Designing a minibinder against a universal stress protein

The target is a universal stress protein from Ornithinimicrobium.

Target sequence: MPRTPVVLLAHVPHRSAAAAFEAAVRQAAFRRARLVIINATKGESLDDPQFAPYDQLRDLVERAREAGVAAEAEQPVGPEIETMILNRARTLPVEIIVLGTRRRSTVGKLFLGSTAQRVLMEAECEVLLVKGRSKGKSSRPTSSIRAGTASRGTL

Starting binder sequence: MNEDSEEYTFFPLYDNGELIAILAIDEDGDAVLTIFLGDKKYEQEGKYDRKKARELGYKKAKEFLAKQ

Predicted starting complex, target first:
């Protein structure tokens, strides 16, 4: 049986995560590939900013399956996050690695974090970089309508 | 390259197992080709047909390196 192609999503629970996930699902559907979600971390602590809770990973897998994409998630722990991602891309028939980025720039220049830079320099497949949006952009409510109504100023 | 683009695709370009260039391309085909020569790198901007981007990027990188 020919090996089913893989889209590898390097998931981190931050602002760009939703956009990166949606792009990865779209890529997997287009390629008739399965989705592998990898959340590589340096530690086992909930204080690790790259750590995704199990429930979050499970929910992502369920959402991919609801969209018709076969999916699974992995959460390896090790000293070198980029190495774990790249090794997985070498051991599976990965066609594309999907990464979210936290790029923010006054002039909009592309800024690559260390993980993205190393993956780009060492990957032998395509890499898709997905920019997350800050969703405080539409007019902030000048007041909040809830029990105990309050006016909010947000920076 | 369009600074407002939501997605960027990167193609690593290899020759005989050696990374010679990286092509970065946005949704509209606006691209930057980064070519490596020793410790130096050179950038060329361009507009690529996304369907042929990898082939064209490789050709441009090889042509540049052949002139050095």
């Amino acid at each position: 049986m020919p090996r089913t192609p893989v889209v590898l999503l390097a998931h981190v629970p931050h602002r760009s995560a939703a956009a990166a996930f949606e792009a990865a699902v779209r890529q997997a559907a287009f390629r008739r590939a399965r989705l592998v979600i990898i959340n590589a971390t340096k530690g086992e602590s909930l204080d690790d900013p790259q750590f995704a809770p199990y429930d979050q990973l499970r929910d992502l897998v369920e959402r991919a399956r609801e969209a018709g994409v076969a999916a699974e998630a992995e959460q390896p722990v090790g000293p070198e996050i980029e190495t774990m991602i790249l090794n997985r891309a070498r051991t599976l028939p990965v066609e594309i690695i999907v990464l979210g980025t936290r790029r923010r720039s006054t002039v909009g220049k592309l800024f690559l974090g260390s993980t993205a830079q190393r993956v780009l320099m060492e990957a032998e497949c395509e890499v898709l970089l997905v920019k997350g949006r800050s969703k405080g952009k539409s007019s902030r409510p000048t007041s909040s309508i809830r029990a105990g109504t309050a006016s909010r100023g947000t920076l | 390259m369009n600074e407002d683009s939501e997605e960027y695709t990167f193609f690593p370009l290899y020759d005989n197992g050696e990374l010679i260039a990286i092509l970065a391309i946005d949704e509209d085909g606006d691209a930057v080709l980064t070519i490596f020569l020793g410790d130096k790198k050179y950038e060329q901007e361009g507009k690529y047909d996304r369907k042929k981007a990898r082939e064209l990027g490789y050709k441009k990188a090889k042509e540049f390196l052949a002139k050095q």

Every structure and every statement about binding here comes from computational prediction rather than measurement.

The first design changed the binder by D4->E/S5->E/F11->N/L19->S and was expected to hurt binding. Loop residues D4 and S5 had contributed little contact, but F11, on the binder's first strand, had rested against target E126, and L19, on the second, against target M121. The variant could not be placed reliably, so the effects of the four changes could not be separated. The starting binder remained the template, the best design so far.

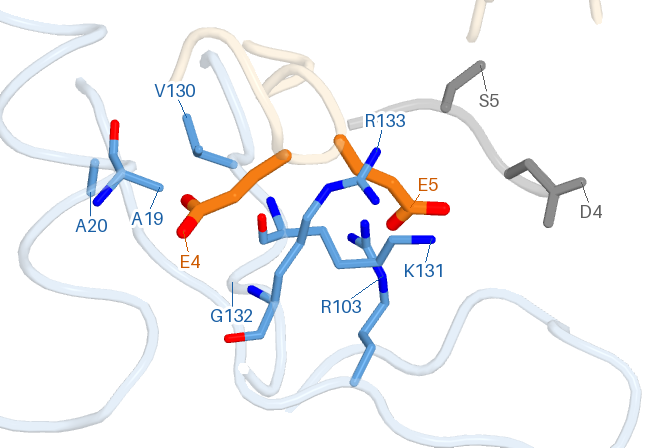
S5->E and D4->E laid onto the earlier pose near target A19, K131 and R133, with old side chains gray, new ones orange and target residues blue. These views use one predicted model apiece and draw its polar contacts as dashes; the text counts only contacts that most of the models share.

E3->Y/D4->E/Y8->H/I22->L was predicted to be damaging. Binder Y8 had formed a backbone hydrogen bond with target L129, I22 had grazed target L120 and M121, and the two loop residues had no lasting partners. Histidine can make the same backbone bond, so these contacts did not explain why the binding mode became uncertain.

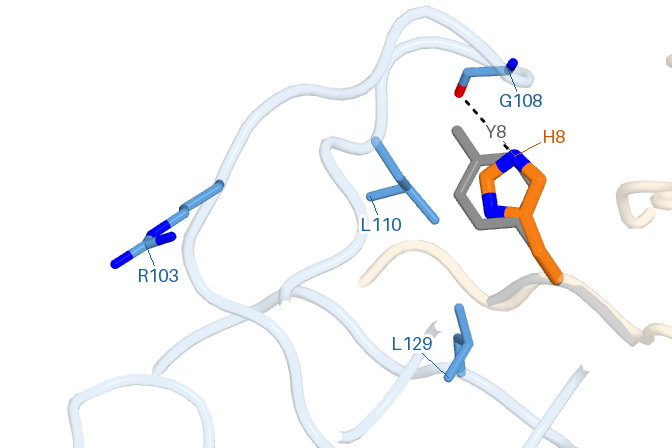
Y8->H near target R103, L110 and L129.

Next came E3->D/E6->D/F10->Y/F11->L, which was expected to hurt. Binder E6 and F10 had paired through their backbones with target K131 and V127, and the F10 ring had lain against target L120 and L129. A hydroxyl may be unwelcome beside those leucines, but with four changes and no dependable complex this remained a guess.

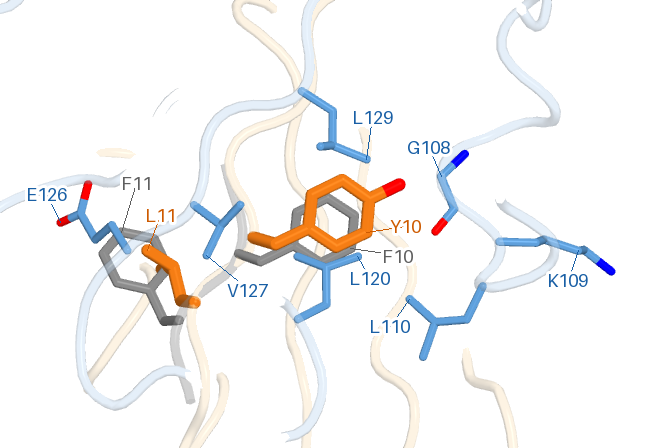
F10->Y and F11->L near target L120, E126, V127 and L129.

The pair E6->Y/Y8->A was predicted to be tolerated, with about no net change. Both positions kept their backbone bonds, to target K131 and L129 respectively. In a shifted pose, Y6 also lay against target R104 and S105 and hydrogen-bonded to the backbone of target S105 and V107, while binder D26 and V32 reached target V107. These extra contacts brought no evident gain, and the template stayed.

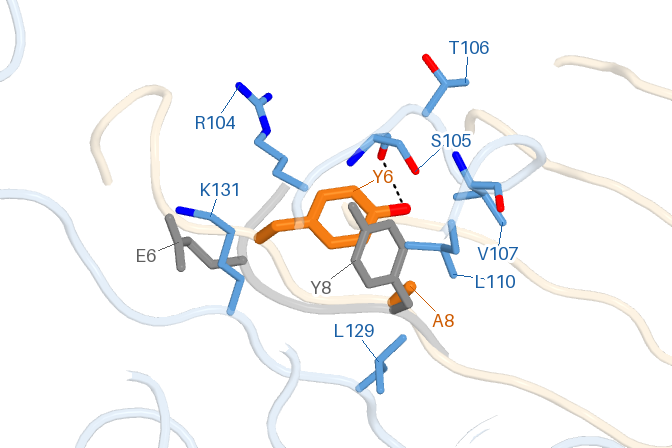
E6->Y and Y8->A near target R104, S105, V107 and L129, with the old binder laid onto the new pose.

S5->N/E6->R was expected to hurt. Binder S5 had only brushed target K131, and E6 had bonded to its backbone. Arginine brought positive charge close to that lysine, so repulsion was a possible cause, although the variant gave no trustworthy pose and two residues had changed.

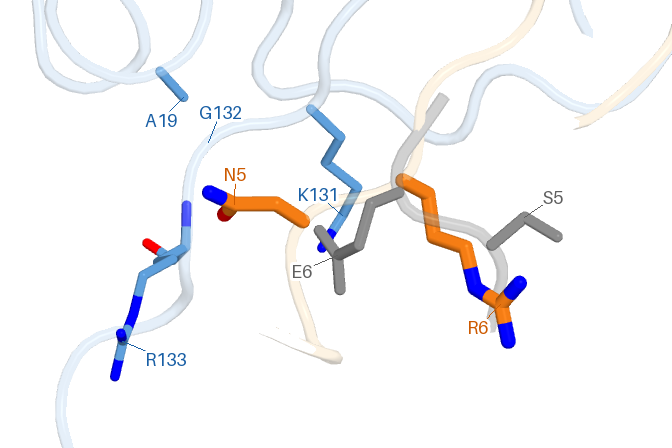
E6->R and S5->N near target A19, K131 and R133.

The single change E7->P was predicted to be damaging. On the binder's first strand, E7 had made a salt bridge with target R26 and leaned on target L128 and V130. Proline lacks an amide hydrogen and restricts the backbone, which probably suited this strand poorly. No convincing complex formed.

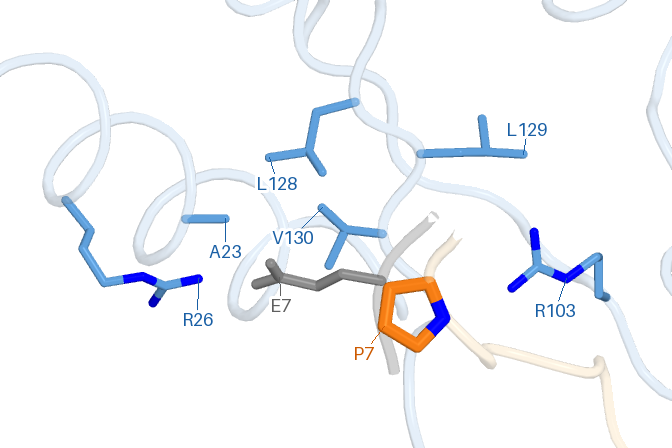
E7->P laid onto the earlier pose near target R26, L128 and V130.

Shortening the same residue, E7->D, was also expected to hurt and left the pose unresolved. Aspartate retains the charge but has one methylene fewer. This suggested that position 7 needed length, whether to reach target R26 or to cover target L128 and V130.

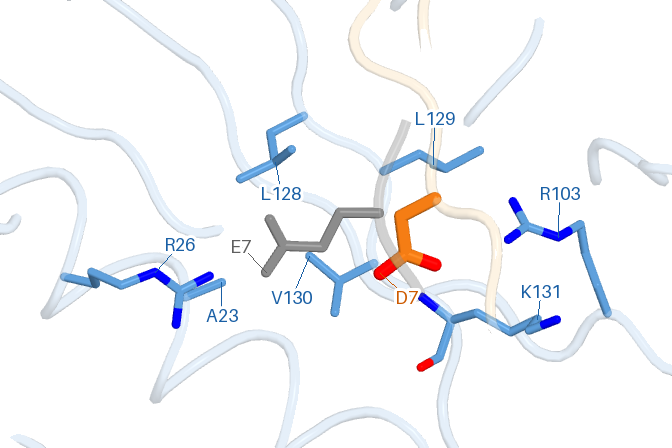
E7->D laid onto the earlier pose near target R26, L128 and V130.

T9->I was predicted to be advantageous and became the template. Threonine, on the first strand, had made faint contact with target V127 and L128, and isoleucine added only a light touch on target E126. However, the pose shifted, and R54 on the binder's helix gained a salt bridge with target E126. The benefit may have come from this repositioning more than from the isoleucine's own packing.

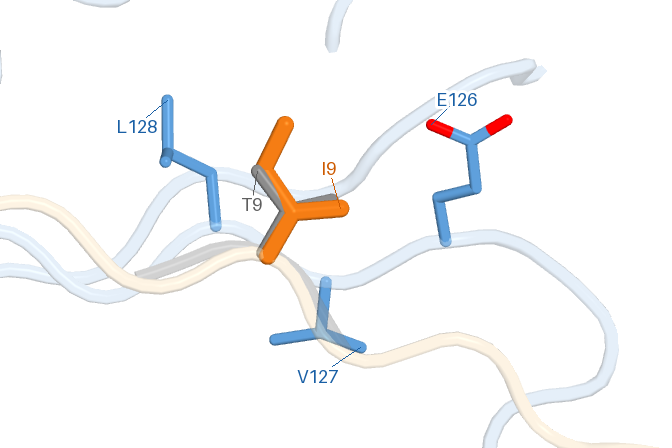
T9->I near target E126, V127 and L128, with the old binder laid onto the new pose.

On the new template, E7->M was expected to hurt. Methionine still covered target L128 and V130 but could not form the salt bridge with target R26. As the binder moved, its D4 lost packing and a salt bridge with target R133, and its E6 stopped packing against target K131. In this setting, the nonpolar contact apparently did not make up for those losses.

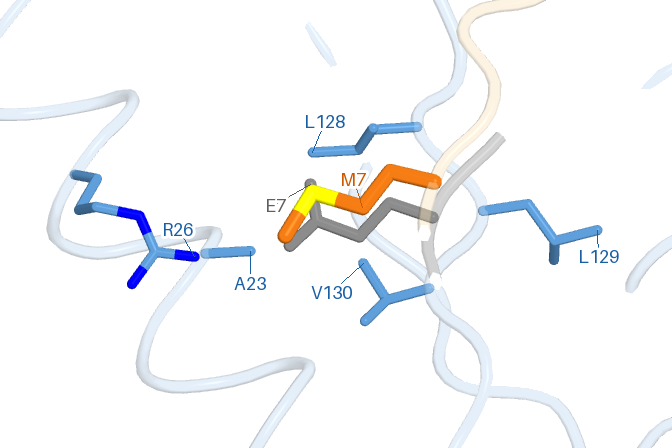
E7->M near target R26, L128 and V130.

The combination E6->L/E7->A/I22->T/K41->M was predicted to be severely damaging, and no reliable pose emerged. It removed the acids that formed salt bridges with target K131 and R26, along with most of the side chain covering target L128 and V130. Binder I22 had contributed little contact and K41 nothing steady, making the first-strand changes the likelier, though unproven, cause.

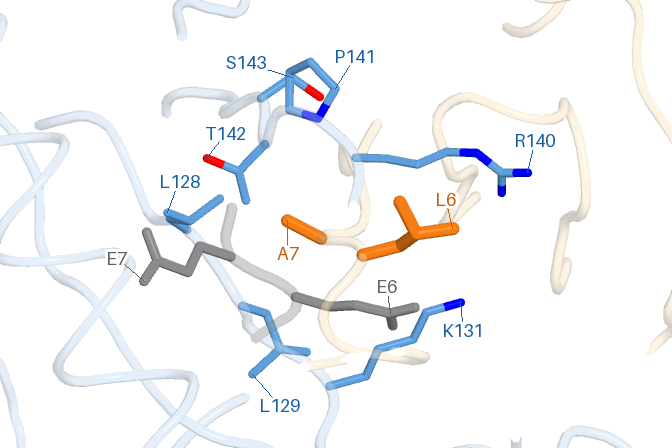
E6->L and E7->A near target L128, L129 and K131.

L19->K was expected to help, and it was carried forward. In the template, this second-strand leucine had scarcely reached target M121, whereas lysine hydrogen-bonded to that residue's backbone. Exposed carbonyls at the end of a helix, as here, are good partners for an amino group. The pose shifted and binder Y14 lost its contacts with target A123 and E124, but the new bond seemed to outweigh them.

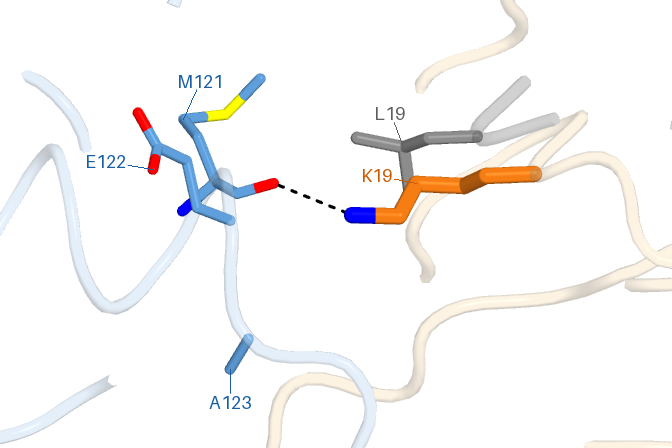
L19->K near target M121, E122 and A123.

The design S5->V/E7->M/Y8->M/I9->T was predicted to be advantageous and became the template. In a shifted pose, binder V5 settled against target A19, which serine had only skimmed. M7 gave up the salt bridge to target R26 but stayed against target L128. M8 lost tyrosine's hydrogen bond to target S105, kept the backbone bond to target L129, and lay along target S105, T106, V107 and L110. The restored T9 rested on target E126.

No single change could be credited. Since E7->M had been unfavorable alone and I9->T undid an earlier gain, the value of these residues evidently depended on their neighbors and the pose.

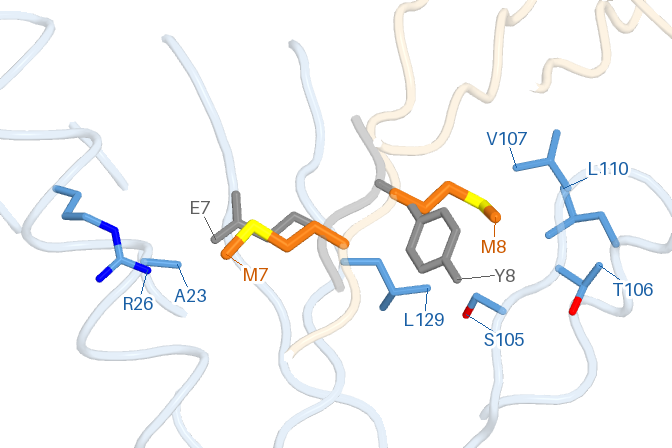
Y8->M and E7->M near target R26, S105, T106, V107 and L110.

M8->Y/Y14->A was expected to hurt. Tyrosine kept the backbone bond to target L129 and packed against it and target V107, but lost methionine's contacts with target S105, T106 and L110. A14 gave up a faint contact with target A123 and E124, while binder V32 gained one with target G108. Flexible methionine may have followed the target loop better in this pose, although the loss of Y14 could also have mattered.

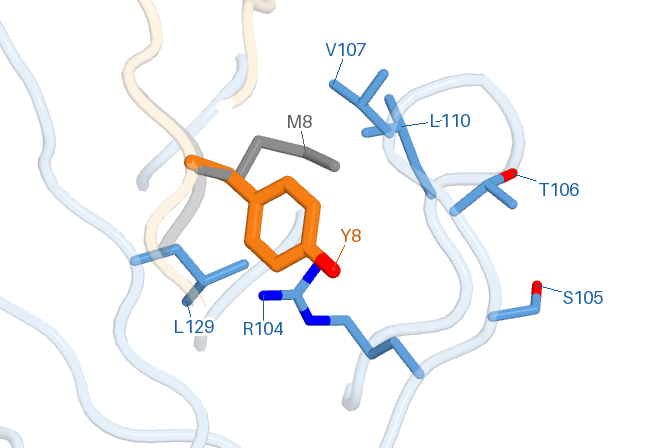
M8->Y near target S105, T106, V107 and L110.

With D4->S, the change was predicted to be tolerated, neither better nor worse overall, and the template kept D4. This loop aspartate had lain against target R133 and made a backbone hydrogen bond with it, whereas serine only grazed target K131, G132 and R133. That contact therefore seemed dispensable.

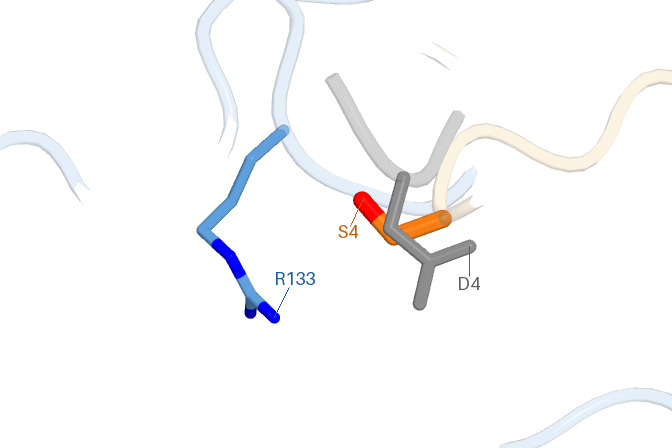
D4->S near target R133.

F11->V/D28->K was expected to help, and both changes entered the template. Binder V11 packed against target E126 as phenylalanine had, and loop position 28 had no steady partner before or after. Binder M8 lost contact with target S105, and binder P12 with target E124. Valine favors strands, which may have mattered, but the contacts did not explain the gain.

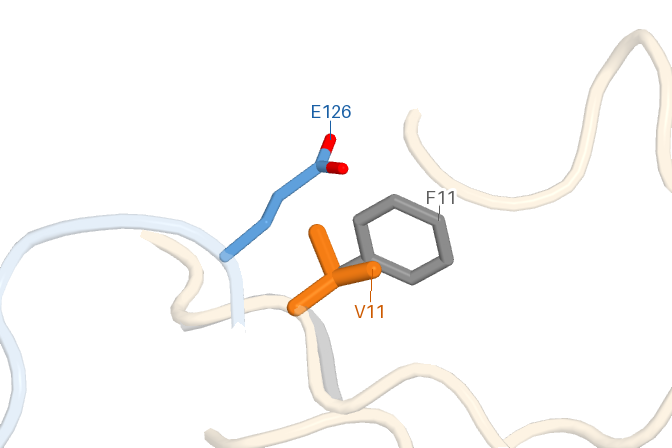
F11->V near target E126.

F10->R was predicted to be highly damaging. Binder F10 had combined a backbone bond to target V127 with packing against target L120 and L129, and with arginine the complex could no longer be modelled reliably. Placing a charge against these nonpolar side chains was the likely cost.

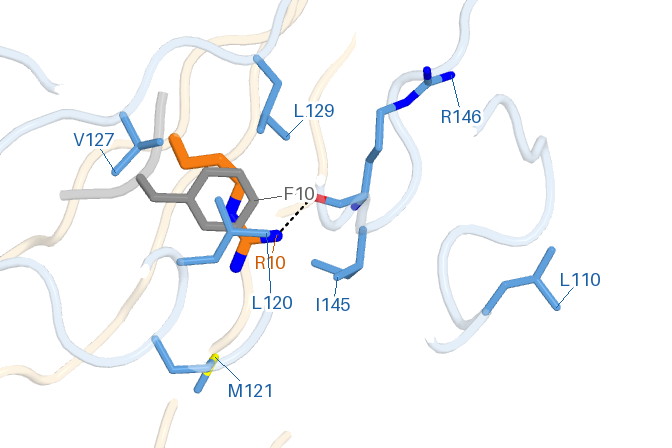
F10->R near target L120, V127 and L129.

F10->E/D26->T/F36->I/K41->R was likewise expected to hurt greatly and gave no credible pose. It put the opposite charge at position 10 and shrank binder F36, which had rested on target M121 from the third strand. Binder D26 and K41 had only brushed target V107 and M121, respectively. The result fitted a need for a nonpolar residue at position 10, without isolating it.

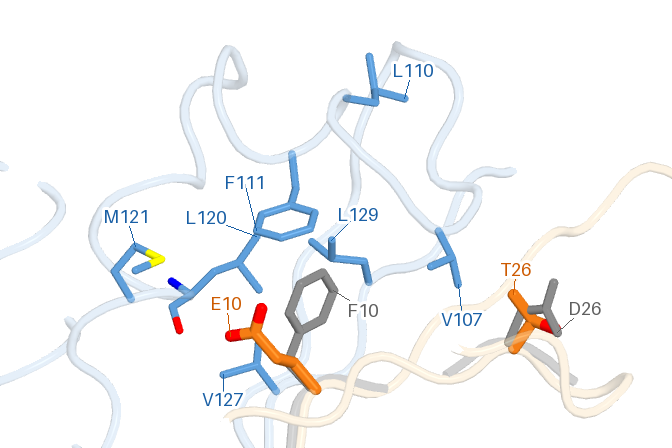
F10->E and D26->T near target V107, L120, V127 and L129.

The best design overall was the template produced by F11->V/D28->K. It carried S5->V/E7->M/Y8->M/F11->V/L19->K/D28->K, had a confidently modelled interface, and was predicted to bind far better than the starting binder.

Final binder sequence: MNEDVEMMTFVPLYDNGEKIAILAIDEKGDAVLTIFLGDKKYEQEGKYDRKKARELGYKKAKEFLAKQ

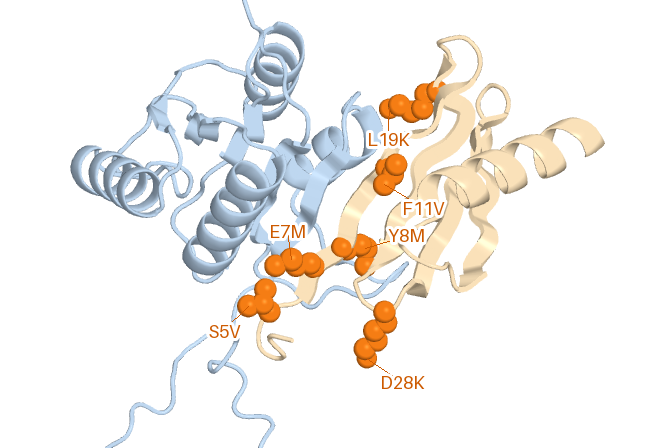
The whole final complex, with the target pale blue, the binder pale orange and side chains that differ from the start as orange spheres.

The predictions favored a binder strand paired with the target's strand, through backbone bonds from binder positions 6, 8 and 10 to target K131, L129 and V127. Position 10 did best as phenylalanine against target L120 and L129. Position 7 favored a long side chain over target L128 and V130, either glutamate reaching target R26 or, with suitable neighbors, methionine. The best combination also had methionine at 8 against target V107, and valines at 5 and 11 against target A19 and E126.

Around this strand, the models favored lysine at 19 for the backbone of target M121 and A123. They retained binder I22 and F36 on target M121, and a salt bridge from binder R54 to target E126. They argued against charge at position 10, against proline or a short side chain at 7, and against assuming that a change has the same value in every template.